# Designing an antibody Fv against a Rhodococcus pyridinivorans ANTAR domain-containing protein

Target sequence: MTESHDPTPDAWALRDRDLIATAKGIVMLRENIDADRAVQRLLELSTQRRITVQELAAEIVASTYNETV

Starting Fv, numbered sequentially along each chain: VH: QVQLVQSGAEVKKPGSSVKVSCKAFGGSLSDLEISWVRQAPGQGLEWMGRIIPPRDRINYAQKFQGRVTLIADKSTNTAYMELSSLRSEDTAVYYCAGWEVDPPEIATEIWGQGTMVTVSS VL: DIQMTQSPSSLSASVGDRVTITCRASQGDFITVAWYQQKPEKAPKSLIYANSKLYSGVPSRFSGSGSGTDFTLTISSLQPEDFATYYCQQDDGGLSTFGGGTKVEIK

Here is the predicted structure of the unmutated complex.
């Protein structure tokens, strides 16, 4: 078994960037808006819900997975 | 409209503790985030931490970790900030600020009036 | 903790001027910034949240912009009641940090 070290802050930030990028794409499609507006929308929603943008992104991705058509 | 009313001014000795209250009117702590911010005389604003009862979350600024305790008492609709091991540099005005979690349309943030805490021997 | 570097520390301006205040975060992506106004011996007043959204009742001459680590508060036409100290704040739903403040004085 390969021993792994605790992820560095940079490694965690990269994972979070992938989630945020996916959530951004989802919002762009749902709301028919460009990337810049989607980022602003994510920031507004995270602020309104009093959660981090990383948490919001995870929720958006999870809810989209559960609603596959 | 939510209002936040804080407890009165306090004079404390070094090494003691202070507990500042922040009572909400016109709204429930169950729907609010409460942040605590202080301002030493002639200085800028300094964030101390937040308590978010709807999320069961408390966050402390690293500088205050271990000395500050945030409490929300839903039965009295009152939030508290307790700061221990007081020093003269803790002399400041302490503010609570409230933010409604998941507001329906437009965000509103309400500030308490501030509580002066003076630490002197 | 993320540090917020606010500039300038003070400025002098006349009524009607366009005023620009900047904040830079020391690190991070997808930074959420709020802006506050404070007059002497008063509690801060919330102006802007989520980089560019105005709080209820804030005049439209106030605007926020920026992305990445660089953020700007703009007052398009300074009014007599706008002479105050302004603070930026990073808040990511976890931790938060204020900038050092910018005092806007009448010329």
């Amino acid at each position: 078994m390969t021993e792994s070290h605790d992820p560095t802050p940079d490694a965690w930030a990269l994972r979070d960037r992938d989630l945020i990028a996916t959530a951004k794409g989802i919002v762009m499609l749902r709301e028919n808006i460009d990337a810049d507006r989607a980022v602003q929308r994510l920031l507004e929603l995270s602020t309104q819900r009093r959660i981090t943008v990383q948490e919001l992104a995870a929720e958006i991705v999870a809810s989209t997975y559960n609603e596959t058509v | 409209q939510v209002q936040l009313v804080q407890s009165g001014a306090e004079v404390k000795k070094p090494g003691s503790s202070v507990k500042v209250s922040c009572k909400a009117f016109g709204g429930s702590l169950s729907d609010l985030e409460i942040s605590w911010v202080r301002q030493a005389p002639g200085q800028g604003l300094e964030w101390m931490g937040r308590i978010i009862p709807p999320r069961d979350r408390i966050n402390y600024a690293q500088k205050f970790q271990g000395r500050v305790t945030l409490i929300a008492d839903k039965s009295t609709n009152t939030a508290y900030m307790e700061l221990s091991s007081l020093r003269s540099e803790d002399t400041a005005v302490y503010y609570c600020a409230g933010w409604e979690v998941d507001p329906p349309e437009i965000a509103t943030e309400i500030w308490g009036q501030g509580t002066m805490v003076t630490v002197s021997s | 903790d993320i540090q917020m570097t606010q500039s300038p520390s003070s400025l002098s301006a006349s009524v009607g001027d366009r005023v620009t205040i900047t904040c830079r975060a020391s690190q991070g992506d997808f930074i959420t910034v709020a802006w506050y106004q404070q007059k002497p011996e008063k509690a801060p007043k919330s102006l802007i949240y989520a980089n560019s959204k105005l709080y209820s009742g804030v005049p439209s001459r106030f605007s926020g912009s920026g992305s990445g680590t660089d953020f700007t508060l703009t007052i398009s036409s300074l009014q007599p009641e706008d002479f105050a100290t302004y603070y930026c704040q990073q808040d990511d739903g976890g931790l938060s940090t204020f900038g050092g403040g910018t005092k806007v004085e009448i010329k």

The structures and binding outcomes described here are all computed predictions, not measurements.

## Design 1: light D92S

Light D92, in CDR-L3, lies at the fringe of target I51, T52 and V53. With serine in its place, the design ranks lower than the starting Fv, which remains the working design. The calculation cannot place the variant reliably, and the aspartate's faint contacts do not explain why.

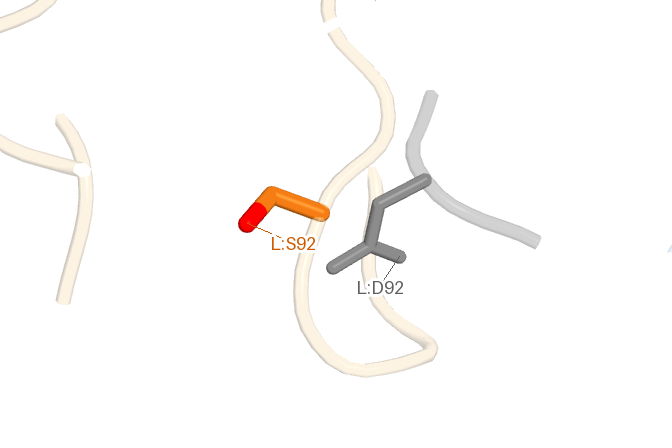
Light D92S overlaid on the earlier pose, with no target residue near enough to draw; close-ups show old side chains in gray, new ones in orange and target residues in blue. Here and below, any dashes link polar atoms that lie close in one sampled model; some don't hold up in repeat predictions, and the text doesn't count them.

## Design 2: heavy W99R, light D29I/T32Q

Heavy W99 in CDR-H3 rests against target T47 and R50. In CDR-L1, light D29 has no persistent contact and light T32 grazes target L43 and T47. Predicted binding is reduced, and the set is dropped. No dependable pose emerges. Trading an aromatic surface for a positive charge beside target R50 is a plausible cause, although the light substitutions may contribute.

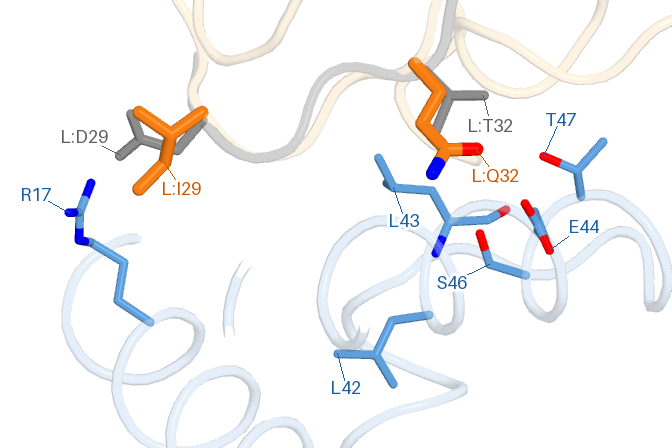
Light D29I/T32Q overlaid on the earlier pose, with target R17, L43 and T47 among the residues drawn.

## Design 3: heavy D102Y, light K53Y

Heavy D102 in CDR-H3 packs against target R49, forms a salt bridge with it, and shares a backbone hydrogen bond with target Q48. Light K53 in CDR-L2 only brushes target E44. The pair is disfavored by the calculation and is not kept. The binding mode becomes uncertain. Tyrosine cannot replace the salt bridge, which may account for the result, but neither substitution is tested alone.

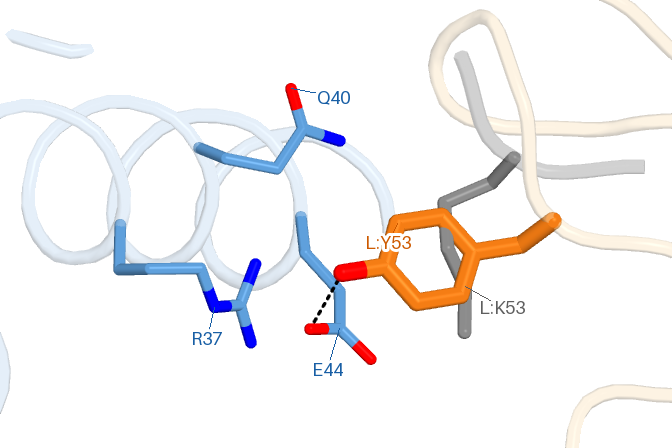
Light K53Y with target R37, Q40 and E44.

## Design 4: heavy E33D/P54I, light G93V

Heavy E33 in CDR-H1 forms a salt bridge with target R50. Heavy P54 in CDR-H2 has no lasting contact, and light G93 in CDR-L3 skims target I51 and T52. The modelled interaction gets stronger, and this becomes the working design.

Heavy D33 keeps the salt bridge and now also packs against target R50, as does heavy I54. Light V93 meets target R50 and I51, and light N51 gains a hydrogen bond to target Q40. The gain probably reflects a closer fit around the arginine, whose long side chain offers packing surface as well as charge. No one substitution can be credited.

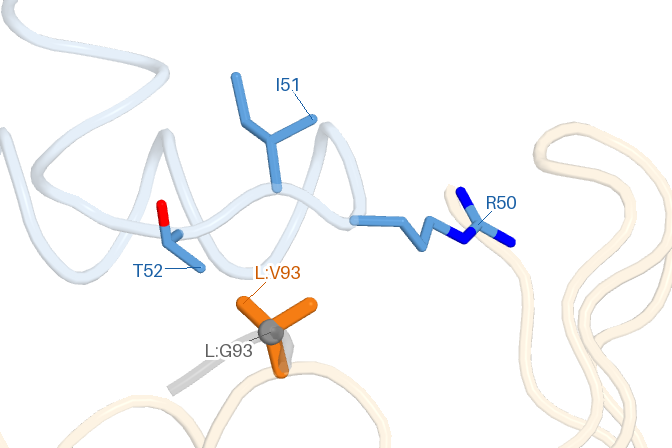
Light G93V with target R50, I51 and T52.

## Design 5: heavy I52N

Heavy I52 in CDR-H2 lies against target R50 in the working design. Asparagine here is predicted to destabilize the complex, so isoleucine stays. The variant has no well-defined pose. A polar amide is probably a poor substitute for a branched hydrocarbon alongside the arginine.

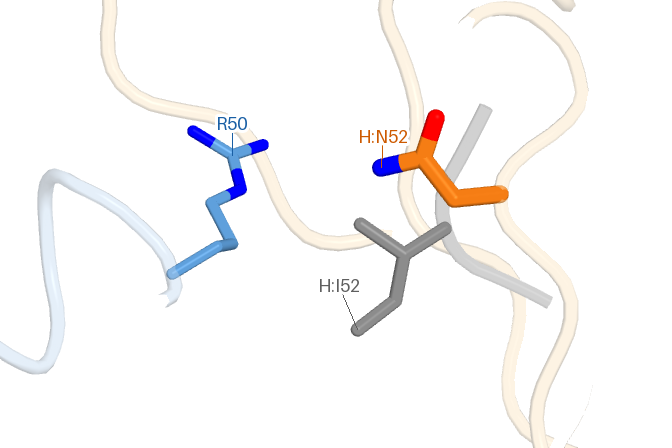
Heavy I52N overlaid on the earlier pose, with target R50.

## Design 6: heavy D33Y

Heavy D33 provides both packing and a salt bridge to target R50. The tyrosine variant ranks far lower and is set aside. Its position on the target is unresolved. Glutamate and aspartate both pair with the arginine, whereas tyrosine removes the negative charge and adds a ring that may not fit.

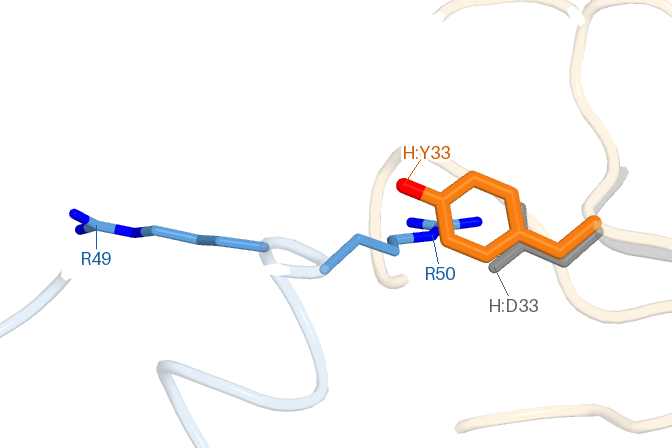
Heavy D33Y overlaid on the earlier pose, with target R49 and R50.

## Design 7: heavy D31L

Heavy D31, in CDR-H1, makes only glancing contact with target R50. Predicted binding is reduced with leucine, and the working design stands. Heavy L31 does form a backbone hydrogen bond to target R50, so the contacts do not explain the loss. A hydrophobic side chain may be poorly suited to this peripheral position.

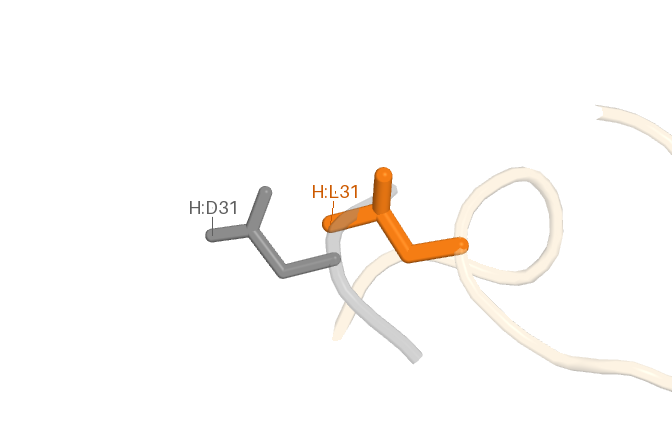
Heavy D31L, with no target residue near enough to draw.

## Design 8: heavy R55L, light A50L/V93F

Heavy R55 in CDR-H2 donates a hydrogen bond to the backbone of target R49 and leans on target I51. Light A50 in CDR-L2 sits against target E44, and light V93 against target R50 and I51. The calculation strongly disfavors the combination, which is discarded. No reliable pose is found. Leucine cannot make the arginine's side-chain hydrogen bond, and both light substitutions add bulk at existing contacts, so any of the three could be responsible.

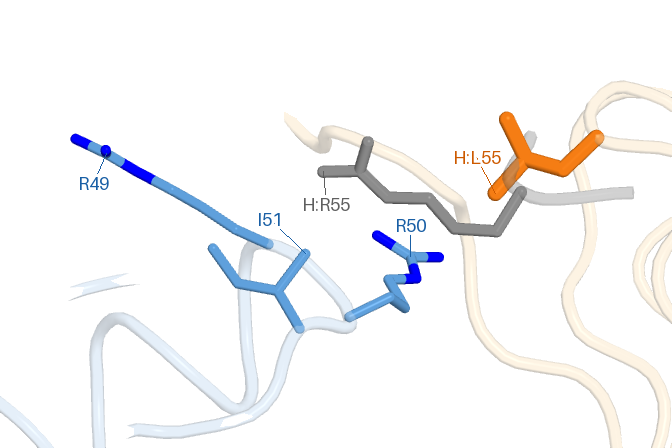
Heavy R55L overlaid on the earlier pose, with target R49, R50 and I51.

## Design 9: light I31K

Light I31 in CDR-L1 is just within reach of target L43. With lysine, the modelled interaction gets much weaker, and isoleucine is retained. The Fv no longer settles into a clear binding mode. So light a contact hardly explains the size of the loss, though a charge may be unwelcome near the leucine or may disturb the CDR loop.

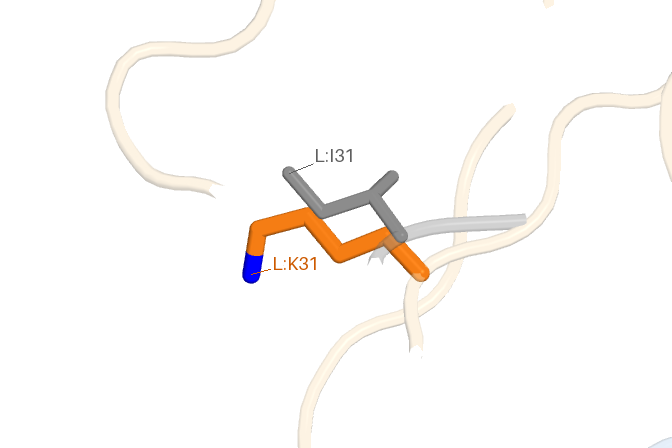
Light I31K overlaid on the earlier pose, with no target residue near enough to draw.

## Design 10: heavy D31N

This substitution changes heavy D31, at the edge of target R50, to an amide of similar size. Predicted binding is improved, and the variant becomes the working design. Heavy N31 has no persistent target contact, so the interface offers no direct explanation. Since leucine also removes the charge and ranks lower, the position may prefer a small, neutral, polar residue, perhaps for the sake of loop shape.

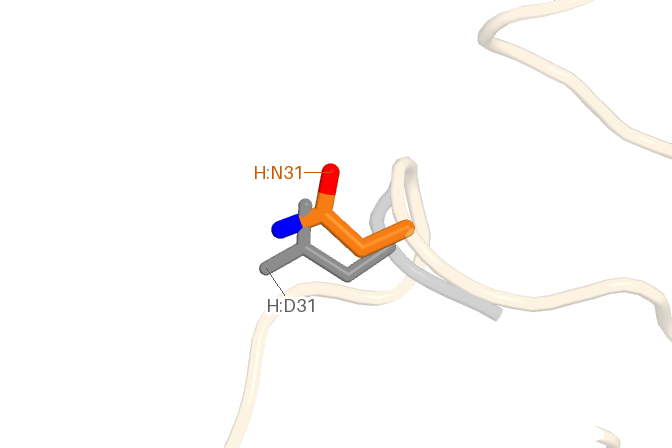
Heavy D31N with the earlier binder overlaid on the new pose and no target residue near enough to draw.

## Design 11: light S52N

Light S52 in CDR-L2 makes marginal contact with target Q40 in the working design. Asparagine leaves predicted binding essentially unchanged and is not adopted. Light N52 forms a hydrogen bond to target Q40, but such a bond may do little more than replace one to water.

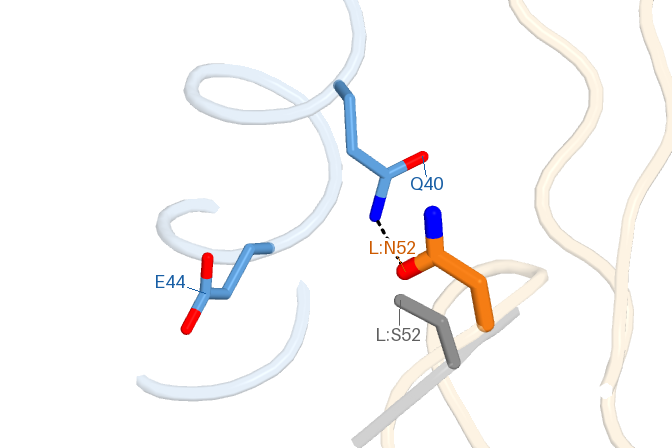
Light S52N with target Q40 and E44.

## Design 12: heavy D33A, light F30S/S52N

Heavy D33 packs and pairs with target R50, light F30 in CDR-L1 covers target I20, V39 and V53, and light S52 grazes target Q40. The design ranks far lower and is not carried forward. Its pose cannot be assigned with confidence. Light S52N is neutral alone, so the likely causes are the lost salt bridge, the lost aromatic cover on a hydrophobic patch, or both.

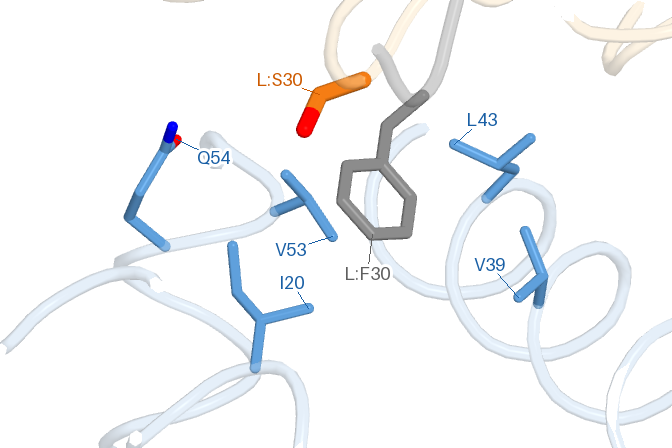
Light F30S overlaid on the earlier pose, with target I20, V39 and V53 among the residues drawn.

## Design 13: light F30Y/T32E

Light F30 lies on the patch formed by target I20, V39 and V53, while light T32 skims target L43 and T47. Together the substitutions are predicted to destabilize the complex greatly, and neither is kept. The calculation yields no trustworthy arrangement. A hydroxyl and a carboxylate may be costly to bury against this largely nonpolar helical surface, though their effects cannot be separated.

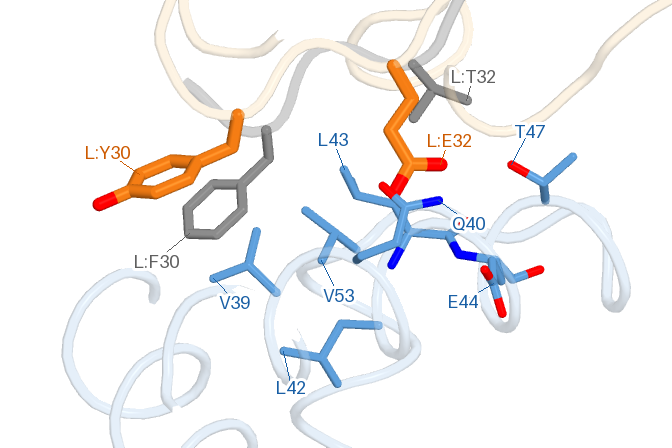
Light F30Y/T32E overlaid on the earlier pose, with target V39, L43, T47 and V53 among the residues drawn.

## Design 14: light S52Y

Light S52, on the margin of target Q40, is replaced by tyrosine. Predicted binding is sharply reduced, so serine stays.

Light Y52 packs against target Q40, heavy N31 gains a backbone hydrogen bond to target R50, and heavy E105 reaches target Q48. However, light A50 loses target E44 and heavy V101 loses target R50, while heavy R50 also moves away from that like-charged arginine. The changes span both chains, suggesting that the ring shifts the whole Fv where the smaller serine and asparagine fit.

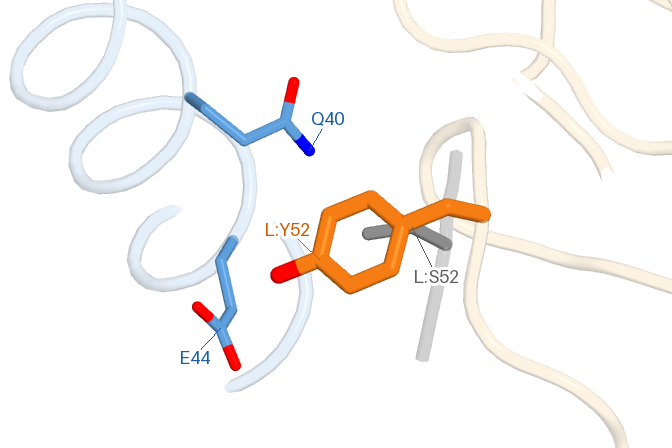
Light S52Y with target Q40 and E44.

## Design 15: heavy R57K, light V93G

Heavy R57 in CDR-H2 forms a salt bridge with target E55, and light V93 packs against target R50 and I51. The pair is strongly disfavored by the calculation, leaving the working design as it is. The variant's placement is unclear. Lysine keeps the charge but has less reach and different hydrogen-bonding geometry, while the return to glycine removes side-chain packing. Either could matter.

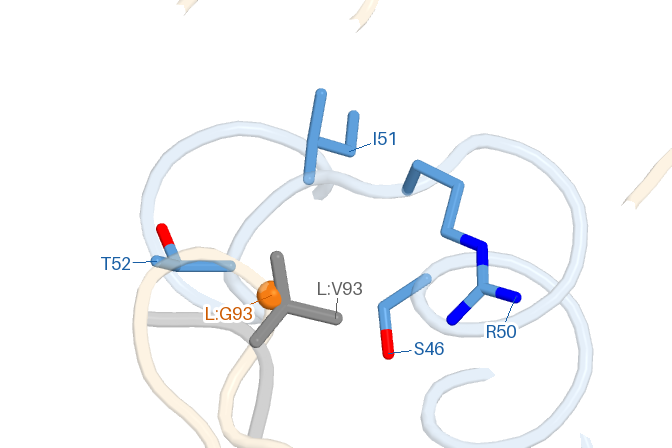
Light V93G with target S46, R50, I51 and T52.

## Design 16: light K53N/G94T

Light K53 rests against target E44 in the working design, and light G94 in CDR-L3 has no regular contact. The variant ranks higher and becomes the working design. Light N53 still packs against target E44, and light T94 just reaches target T52. These small differences do not clearly explain the gain. The lysine had no salt bridge to lose, and threonine might stiffen CDR-L3, but neither effect is isolated.

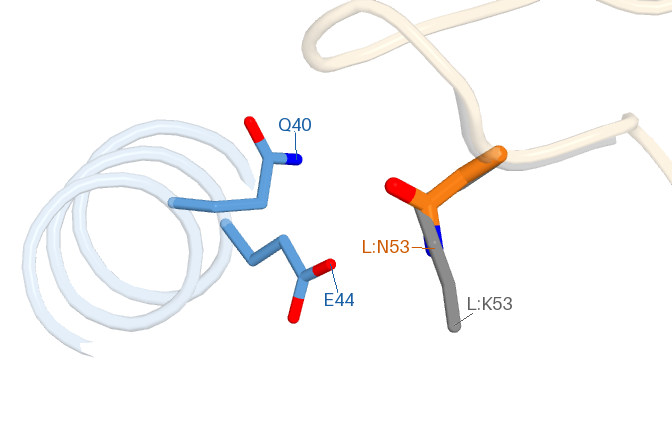
Light K53N with target Q40 and E44.

## The final design

Design 16 is the best overall, carrying heavy D31N/E33D/P54I and light K53N/G93V/G94T. It ranks far higher than the starting Fv, although its predicted interface is only moderately confident.

Final sequence: VH: QVQLVQSGAEVKKPGSSVKVSCKAFGGSLSNLDISWVRQAPGQGLEWMGRIIPIRDRINYAQKFQGRVTLIADKSTNTAYMELSSLRSEDTAVYYCAGWEVDPPEIATEIWGQGTMVTVSS VL: DIQMTQSPSSLSASVGDRVTITCRASQGDFITVAWYQQKPEKAPKSLIYANSNLYSGVPSRFSGSGSGTDFTLTISSLQPEDFATYYCQQDDVTLSTFGGGTKVEIK

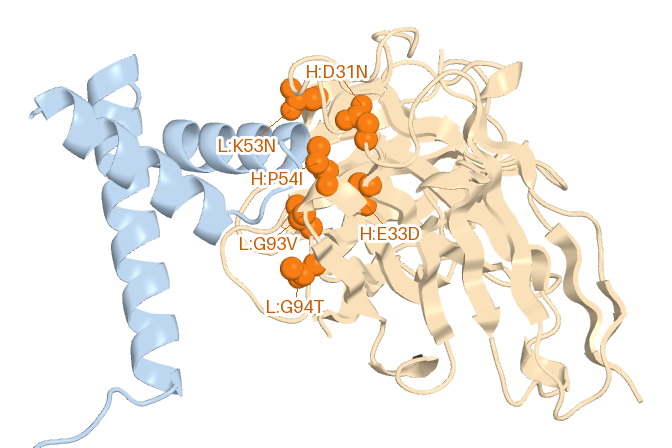
The final complex, with the target in pale blue, the binder in pale orange and side chains that differ from the start as orange spheres.

## What the predictions favor

The interface centers on the target loop of R50, I51 and T52. The predictions favor compact acids that pair with target R50, at heavy D33 and light D91, with nonpolar packing from heavy W99, heavy V101 and light V93. Isoleucine is also preferred to asparagine at heavy 52. Nearby, heavy R55 hydrogen-bonds to the backbone of target R49 and R50.

On the target's helices, the final model places the nonpolar ring of light F30 against I20 and V39, and pairs heavy R57 with E55 and light D29 with R17. Target Q40 and E44 are met by small or polar residues at light A50, N51 and N53. Support for many of these choices comes from modelled contacts or combined substitutions, so their individual importance is uncertain.

Single substitutions argue against tyrosine at heavy 33 or light 52, lysine at light 31, serine at light 92, and leucine at heavy 31, where asparagine is favored. Combined ones caution against removing salt bridges or making light 30 and 32 more polar. Overall, the predictions favor modest changes that preserve the fit around target R50, and an added hydrogen bond alone does not ensure stronger predicted binding.